Interviewer: This site on an MmcQ/YjbR family DNA-binding protein from Lactobacillaceae mixes aromatic rings and methionines with lysines, so a binder must cover greasy surface while accommodating charge.

The target is: MQLAELVELVVDHTDGYECFPFNKPTRHEKIIWHVVKHQSNDKIIAMVFEKDDELLIDLKLTIEHGQQMRLIRGVEPGFHMNKEHWNTVYVNATDLTVNELINMIKESAELTI

The starting minibinder, of 69 residues, is: VTDEEEIEDLFEYGEKEGDKVDDDEIYPIVNLILDIASNMSKKSKKKAKKLKKRAQEMYNELMAAKAAQ

The two are predicted to dock like this:
Amino acid sequence: MQLAELVELVVDHTDGYECFPFNKPTRHEKIIWHVVKHQSNDKIIAMVFEKDDELLIDLKLTIEHGQQMRLIRGVEPGFHMNKEHWNTVYVNATDLTVNELINMIKESAELTI
Amino acid sequence: VTDEEEIEDLFEYGEKEGDKVDDDEIYPIVNLILDIASNMSKKSKKKAKKLKKRAQEMYNELMAAKAAQ
């Protein structure tokens, strides 16, 4: 899966829109943060980025659900986010199924209303 | 776009619009500033230390504002 496809997956399953509140998309040598926010309240649903040639997404889960999902390969405590609630998925290296990823995207949107 | 321009944009967001910053936005704003400042320390430790102190002060102000809500 590529970055653009992942951003579309998030937008298509939520009321989200892509924005760049932290940096511009054309900066070289820096992580570009593709942020998806709710159209309704502007809260962050997800942050999509590439780091060390890995495609990554930060998603919010309940504390208990996040602890369980982190037992799966490629799910780790949220990078640059509050690690109690936020989780980073290595989308192309994880043992998560696409359906599990979509369910996590939907939960992140529900928790950030 | 330089590191100095990007870090100043992040400071403007956190300092000028602080009461509009969502709870979940506080962490990436601060952590991104700290990342940029750490990279700058290769040329000037004094400048980097000043920026990190300003970032800590901004974090404290944002957290206090959210605790008051």

How do they meet?

Designer: The structures are computed, and every effect on binding comes from a calculated interface score rather than a measurement. Binder helix 2 lays P28, I29 and L32 against target F22, while its D24 and E25 pair with target K60 and K37. Helix 1 meets the target loop that carries F22.

Interviewer: Round 1 puts I29->Y and L32->F into binder helix 2. What happens?

Designer: Predicted affinity falls sharply. Both original residues touch target F22, and L32 also reaches target W33 and H80. Larger rings may not fit, but the variant has no reliable pose to confirm that.

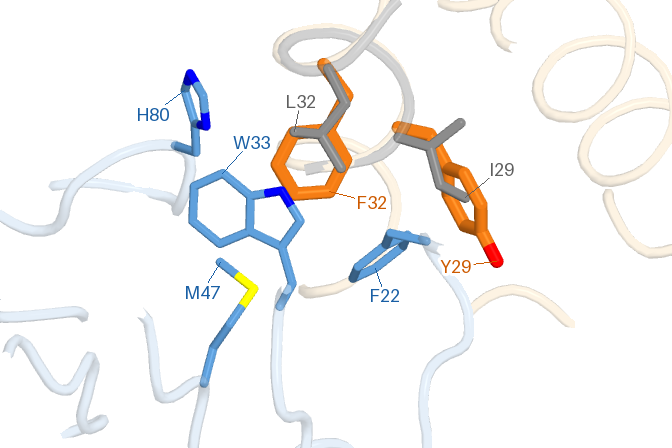
Binder I29->Y and L32->F, old side chains gray and new orange, with target F22, W33, M47 and H80 in blue. In every panel, a dashed line is a polar contact in that particular model; the discussion ignores those that don't recur across predictions.

Interviewer: And round 2, I36->S, further along that helix?

Designer: Predicted binding is essentially unchanged. Isoleucine only grazes target K30, and serine makes no lasting contact. Helix 1 gains salt bridges to target R27 without evident benefit, and the start remains the incumbent.

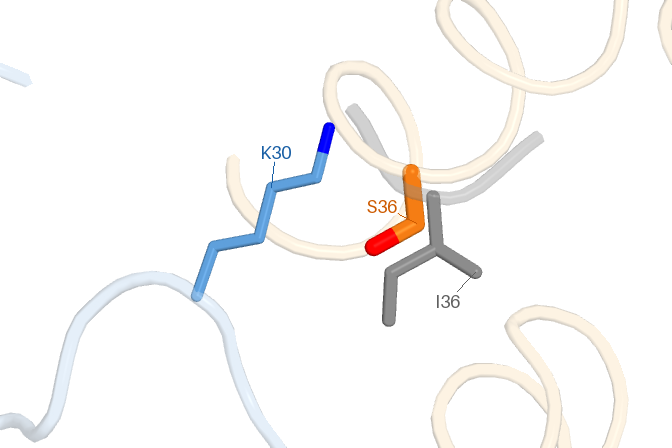
Binder I36->S near target K30.

Interviewer: Round 3 pairs E6->D in helix 1 with D24->L in helix 2.

Designer: The pair is predicted to bind far worse, and its placement is uncertain. Binder E6 originally bridges to target R27 and K30, while D24 pairs with target K60 and hydrogen-bonds to W86. Shortening one acid and removing the other could each disrupt this.

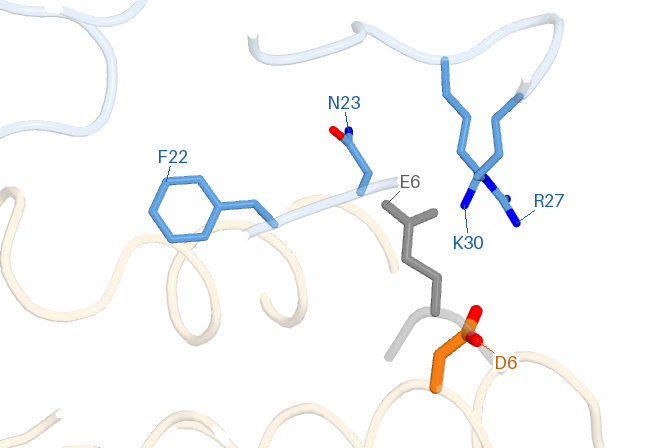
Binder E6->D, overlaid on the earlier pose, near target R27 and K30.

Interviewer: What about P28->V, within helix 2, in round 4?

Designer: It is predicted to boost binding greatly, giving a new incumbent. Valine touches the same target residues as proline: F22, M47 and M81. It may fill that hydrophobic patch better, or steady the helix by restoring a backbone NH. Elsewhere, binder E5 gains a salt bridge to target R27, and binder N31 loses its hydrogen bond to the backbone of target H80.

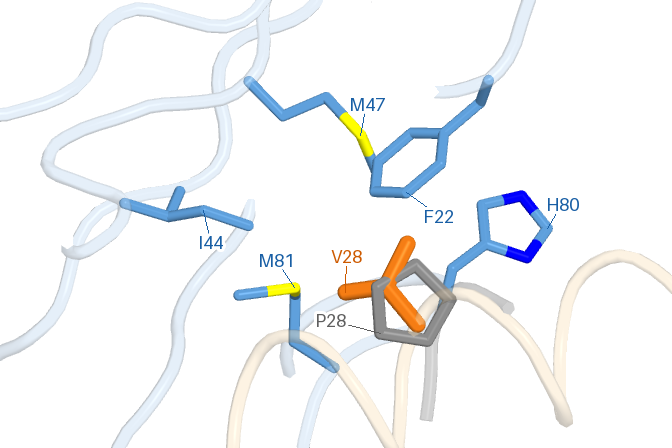
Binder P28->V among target F22, M47 and M81.

Interviewer: Round 5 tries D22->L, in the loop before helix 2, with Y27->F in the helix.

Designer: Predicted binding is greatly reduced. Leucine still touches target K43, but cannot complement its charge. Phenylalanine keeps target M81 and N82 but loses H80, and binder D24 loses its bridge to target K60. Either mutation could be responsible.

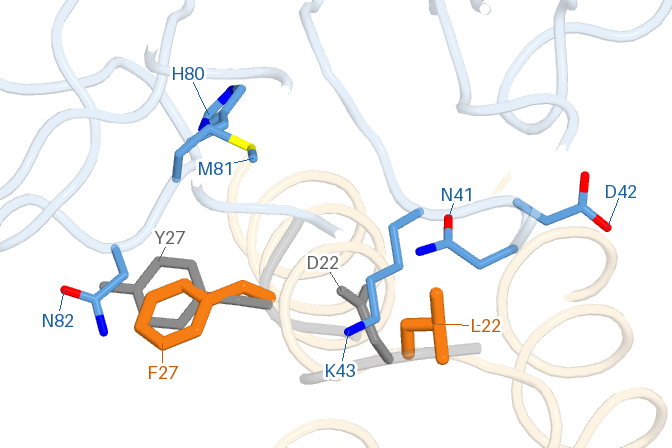
Binder D22->L and Y27->F with target K43, H80, M81 and N82.

Interviewer: Round 6 is T2->S, near the N terminus.

Designer: That is far inferior by the score. Neither residue holds a contact with the target. The pose shifts, but the contacts don't explain why.

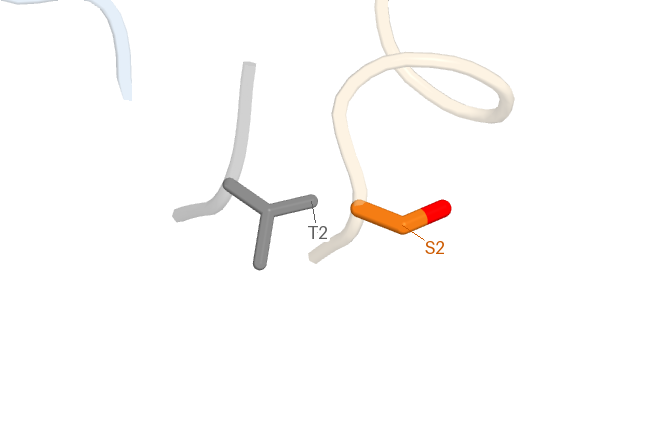
Binder T2->S, with no target residue close enough to draw.

Interviewer: How do D24->V and E25->M, early in helix 2, fare in round 7?

Designer: Predicted affinity falls steeply. Valine still rests on target W86 and methionine touches more of the target, but the salt bridges to target K60 and K37 vanish, along with the W86 hydrogen bond. Nonpolar contact apparently cannot replace those polar pairings.

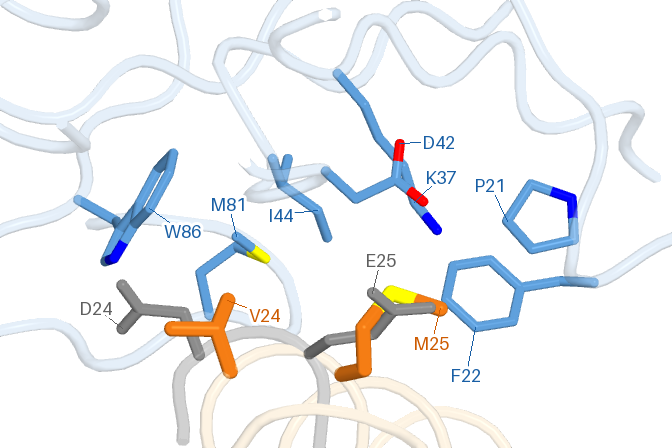
Binder D24->V and E25->M with target F22, K37, I44 and W86.

Interviewer: Round 8 makes the loop mutation D22->E.

Designer: It is predicted to bind worse. Both acids lie against target K43, so the contacts show no cause. Perhaps the shorter aspartate suits the loop's shape.

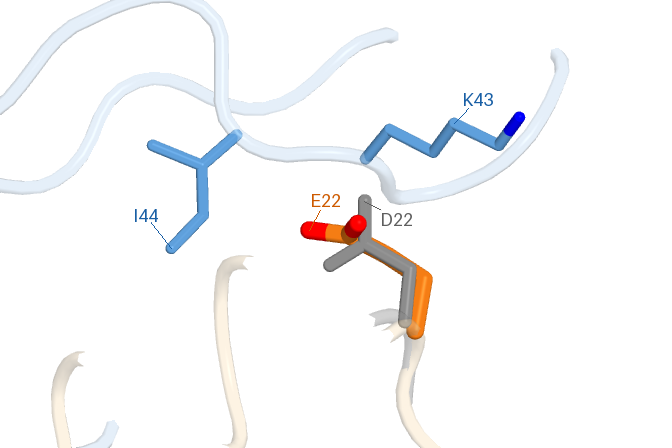
Binder D22->E beside target K43 and I44.

Interviewer: And L62->I, on helix 3, in round 9?

Designer: Predicted affinity holds about level, and the mutation is not kept. Neither side chain engages the target, which probably explains the tolerance.

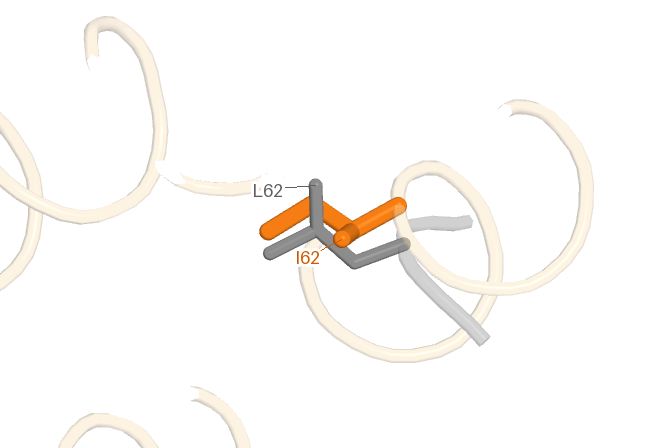
Binder L62->I, with no target residue within drawing range.

Interviewer: Round 10 places D9->I in helix 1.

Designer: Predicted binding is about the same, so the incumbent stays. Aspartate bridges to target K24 and R27 but sits near the like charge of target E29. Isoleucine instead leans on target N23 and K24. Lost attraction and relieved repulsion may roughly cancel.

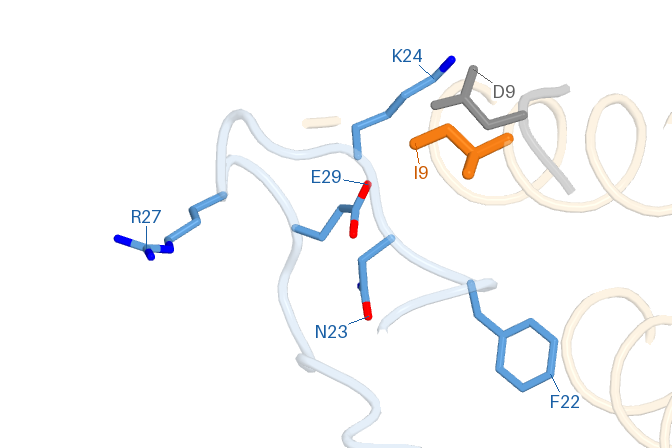
Binder D9->I with target N23, K24, R27 and E29.

Interviewer: What does D35->Q, late in helix 2, do in round 11?

Designer: It is predicted to diminish binding. Both residues touch and hydrogen-bond to target H80, so the difference may lie in aspartate's charge or shorter reach.

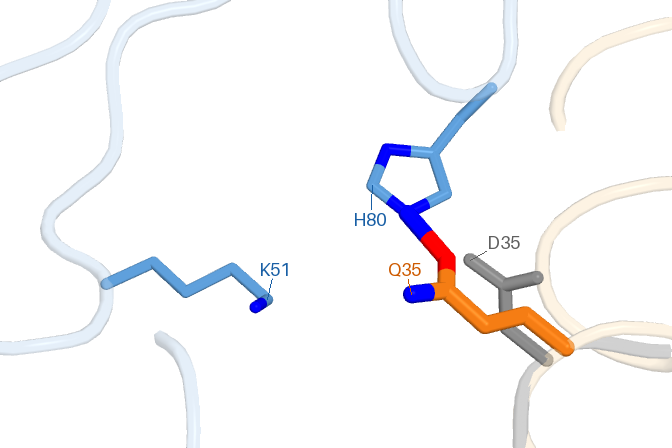
Binder D35->Q near target K51 and H80.

Interviewer: Round 12 combines E6->N with D35->Y.

Designer: Predicted affinity falls a long way. Asparagine removes a like-charge approach to target E29, but tyrosine touches target H80 without the hydrogen bond, and binder D9 stops packing against target R27. The missing bond is a plausible cause, though the mutations aren't separated.

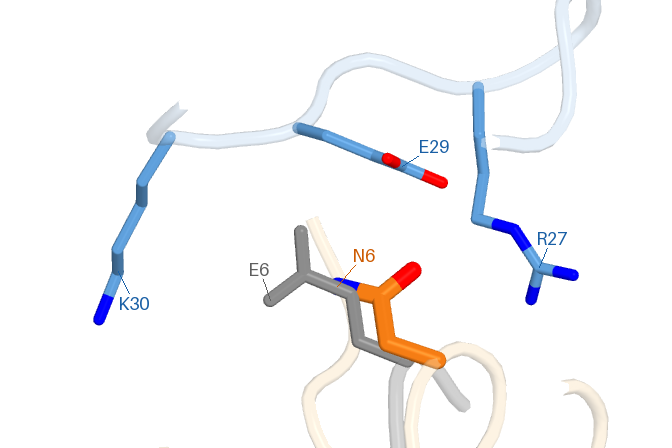
Binder E6->N near target R27, E29 and K30.

Interviewer: Round 13 combines D9->Y in helix 1 with N31->D in helix 2.

Designer: Predicted binding is improved, and both join V28 in the incumbent. Tyrosine gives up the salt bridges, but hydrogen-bonds to the backbone of target P21 and N23 and lies along F22, N23 and K24. Binder D31 adds a hydrogen bond to target H80, which asparagine was only touching. Either or both could supply the gain.

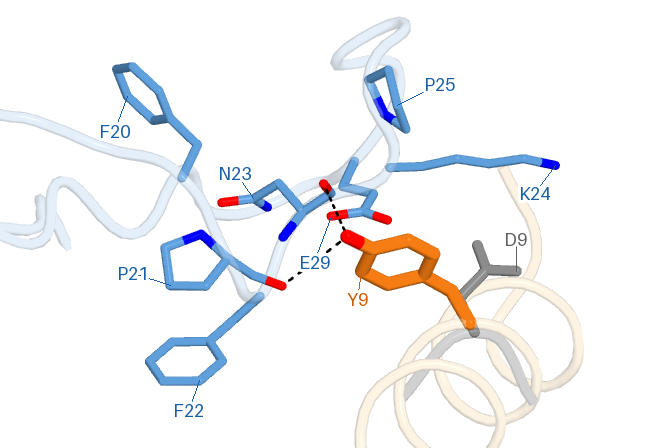
Binder D9->Y with target P21, F22, N23 and K24.

Interviewer: What of the helix 2 neighbours Y27->E and V28->M in round 14?

Designer: They are predicted to bind much worse. Glutamate scarcely reaches target H80, M81 and N82, which tyrosine covers, and binder D31 loses its hydrogen bond. Methionine keeps valine's contacts and adds target I44, yet might crowd the patch.

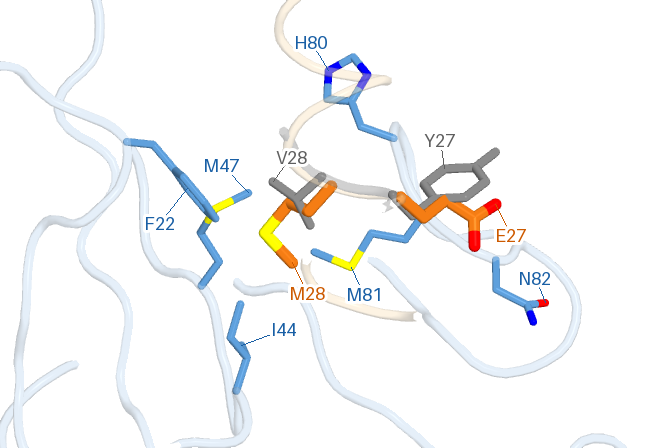
Binder Y27->E and V28->M with target F22, I44, M47, H80, M81 and N82.

Interviewer: Round 15 brings E25->V and Y27->L to the same helix.

Designer: This variant is inferior by the score. Valine keeps target F22 and I44 but cannot pair with K37, while leucine keeps target M81 and N82 but misses H80. Binder D24 also loses its bridge to target K60, so several losses may contribute.

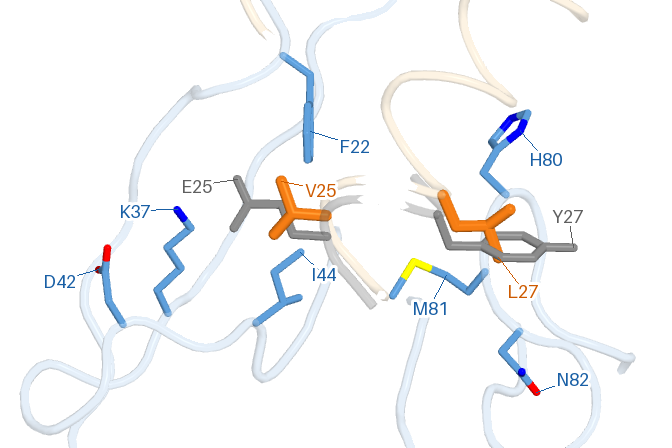
Binder E25->V and Y27->L with target F22, K37, I44, H80 and M81.

Interviewer: And Y27->N alone, in round 16?

Designer: Predicted binding is reduced. Asparagine merely brushes target H80 and N82 and leaves M81, suggesting that tyrosine's broad ring is needed to span them.

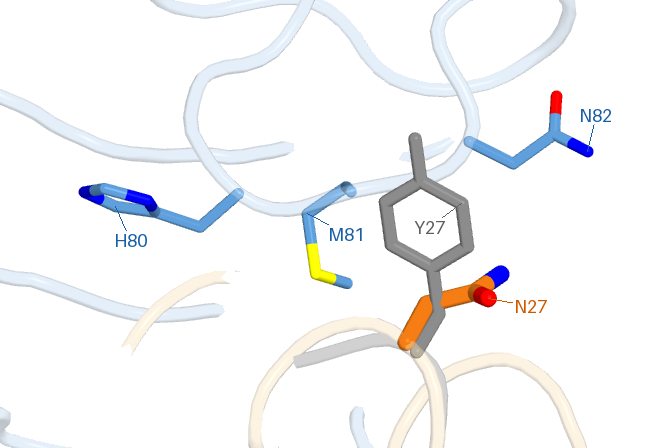
Binder Y27->N beside target H80, M81 and N82.

Interviewer: Round 17 tries D31->M, one helical turn on.

Designer: Predicted affinity falls. Methionine touches target H80 without aspartate's hydrogen bond, and binder D35 no longer rests against that histidine. A short polar partner seems to suit it better.

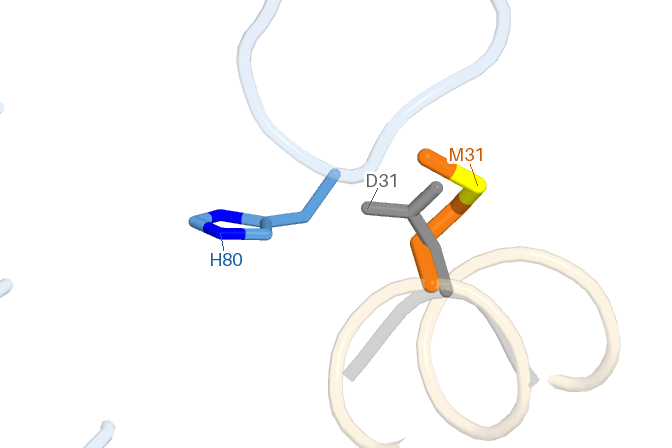
Binder D31->M beside target H80.

Interviewer: Round 18 has L10->R in helix 1 and D22->G in the loop.

Designer: Together they are predicted to diminish binding severely. Arginine trades leucine's packing against target F22 for a hydrogen bond to its backbone, and binder Y13 loses contact with F22 too. Glycine gives up target K43. Uncovering the ring or loosening the loop could each be costly.

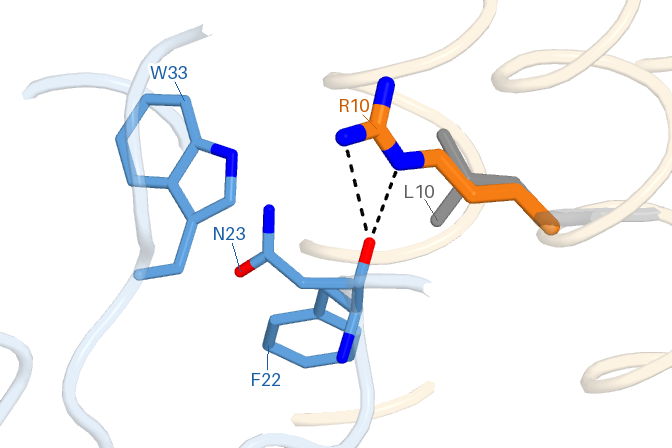
Binder L10->R with target F22, N23 and W33.

Interviewer: Which design comes out best overall?

Designer: The one carrying P28->V, D9->Y and N31->D. It is predicted to bind far better than the start, with a confidently modelled interface.

Its sequence is: VTDEEEIEYLFEYGEKEGDKVDDDEIYVIVDLILDIASNMSKKSKKKAKKLKKRAQEMYNELMAAKAAQ

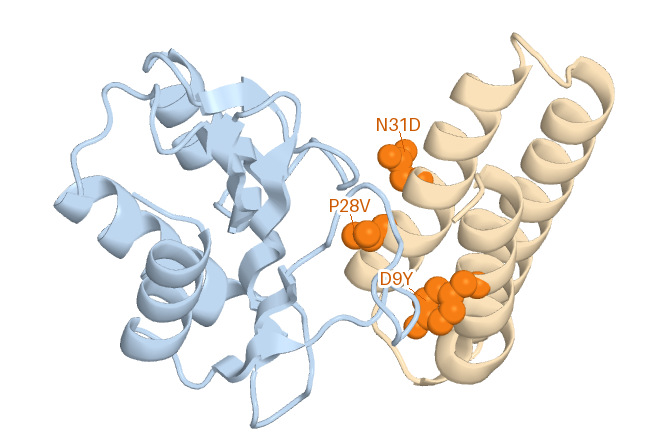
The final complex, target pale blue and binder pale orange, with the changed side chains Y9, V28 and D31 as orange spheres.

Interviewer: So what does this target want from a binder?

Designer: The predictions favor a compact hydrophobic centre: binder V28 against target F22, M47 and M81, with binder L10, Y13, I29 and L32 also around that phenylalanine. They favor tyrosine at binder position 27 to span target H80, M81 and N82. Binder Y9 bonds to the target loop's backbone, although its predicted benefit appears only in combination with D31.

Around that centre they favor acids: binder D24 for target K60 and W86, binder E25 for target K37, binder D22 beside target K43, and binder D31 and D35 at target H80. They disfavor variants that make those acids hydrophobic, lengthen D22 or D35, shrink Y27, or put aromatic rings at both 29 and 32. Much of that evidence comes from paired mutations, and the predicted cost of T2->S cautions that a residue without target contacts can still matter.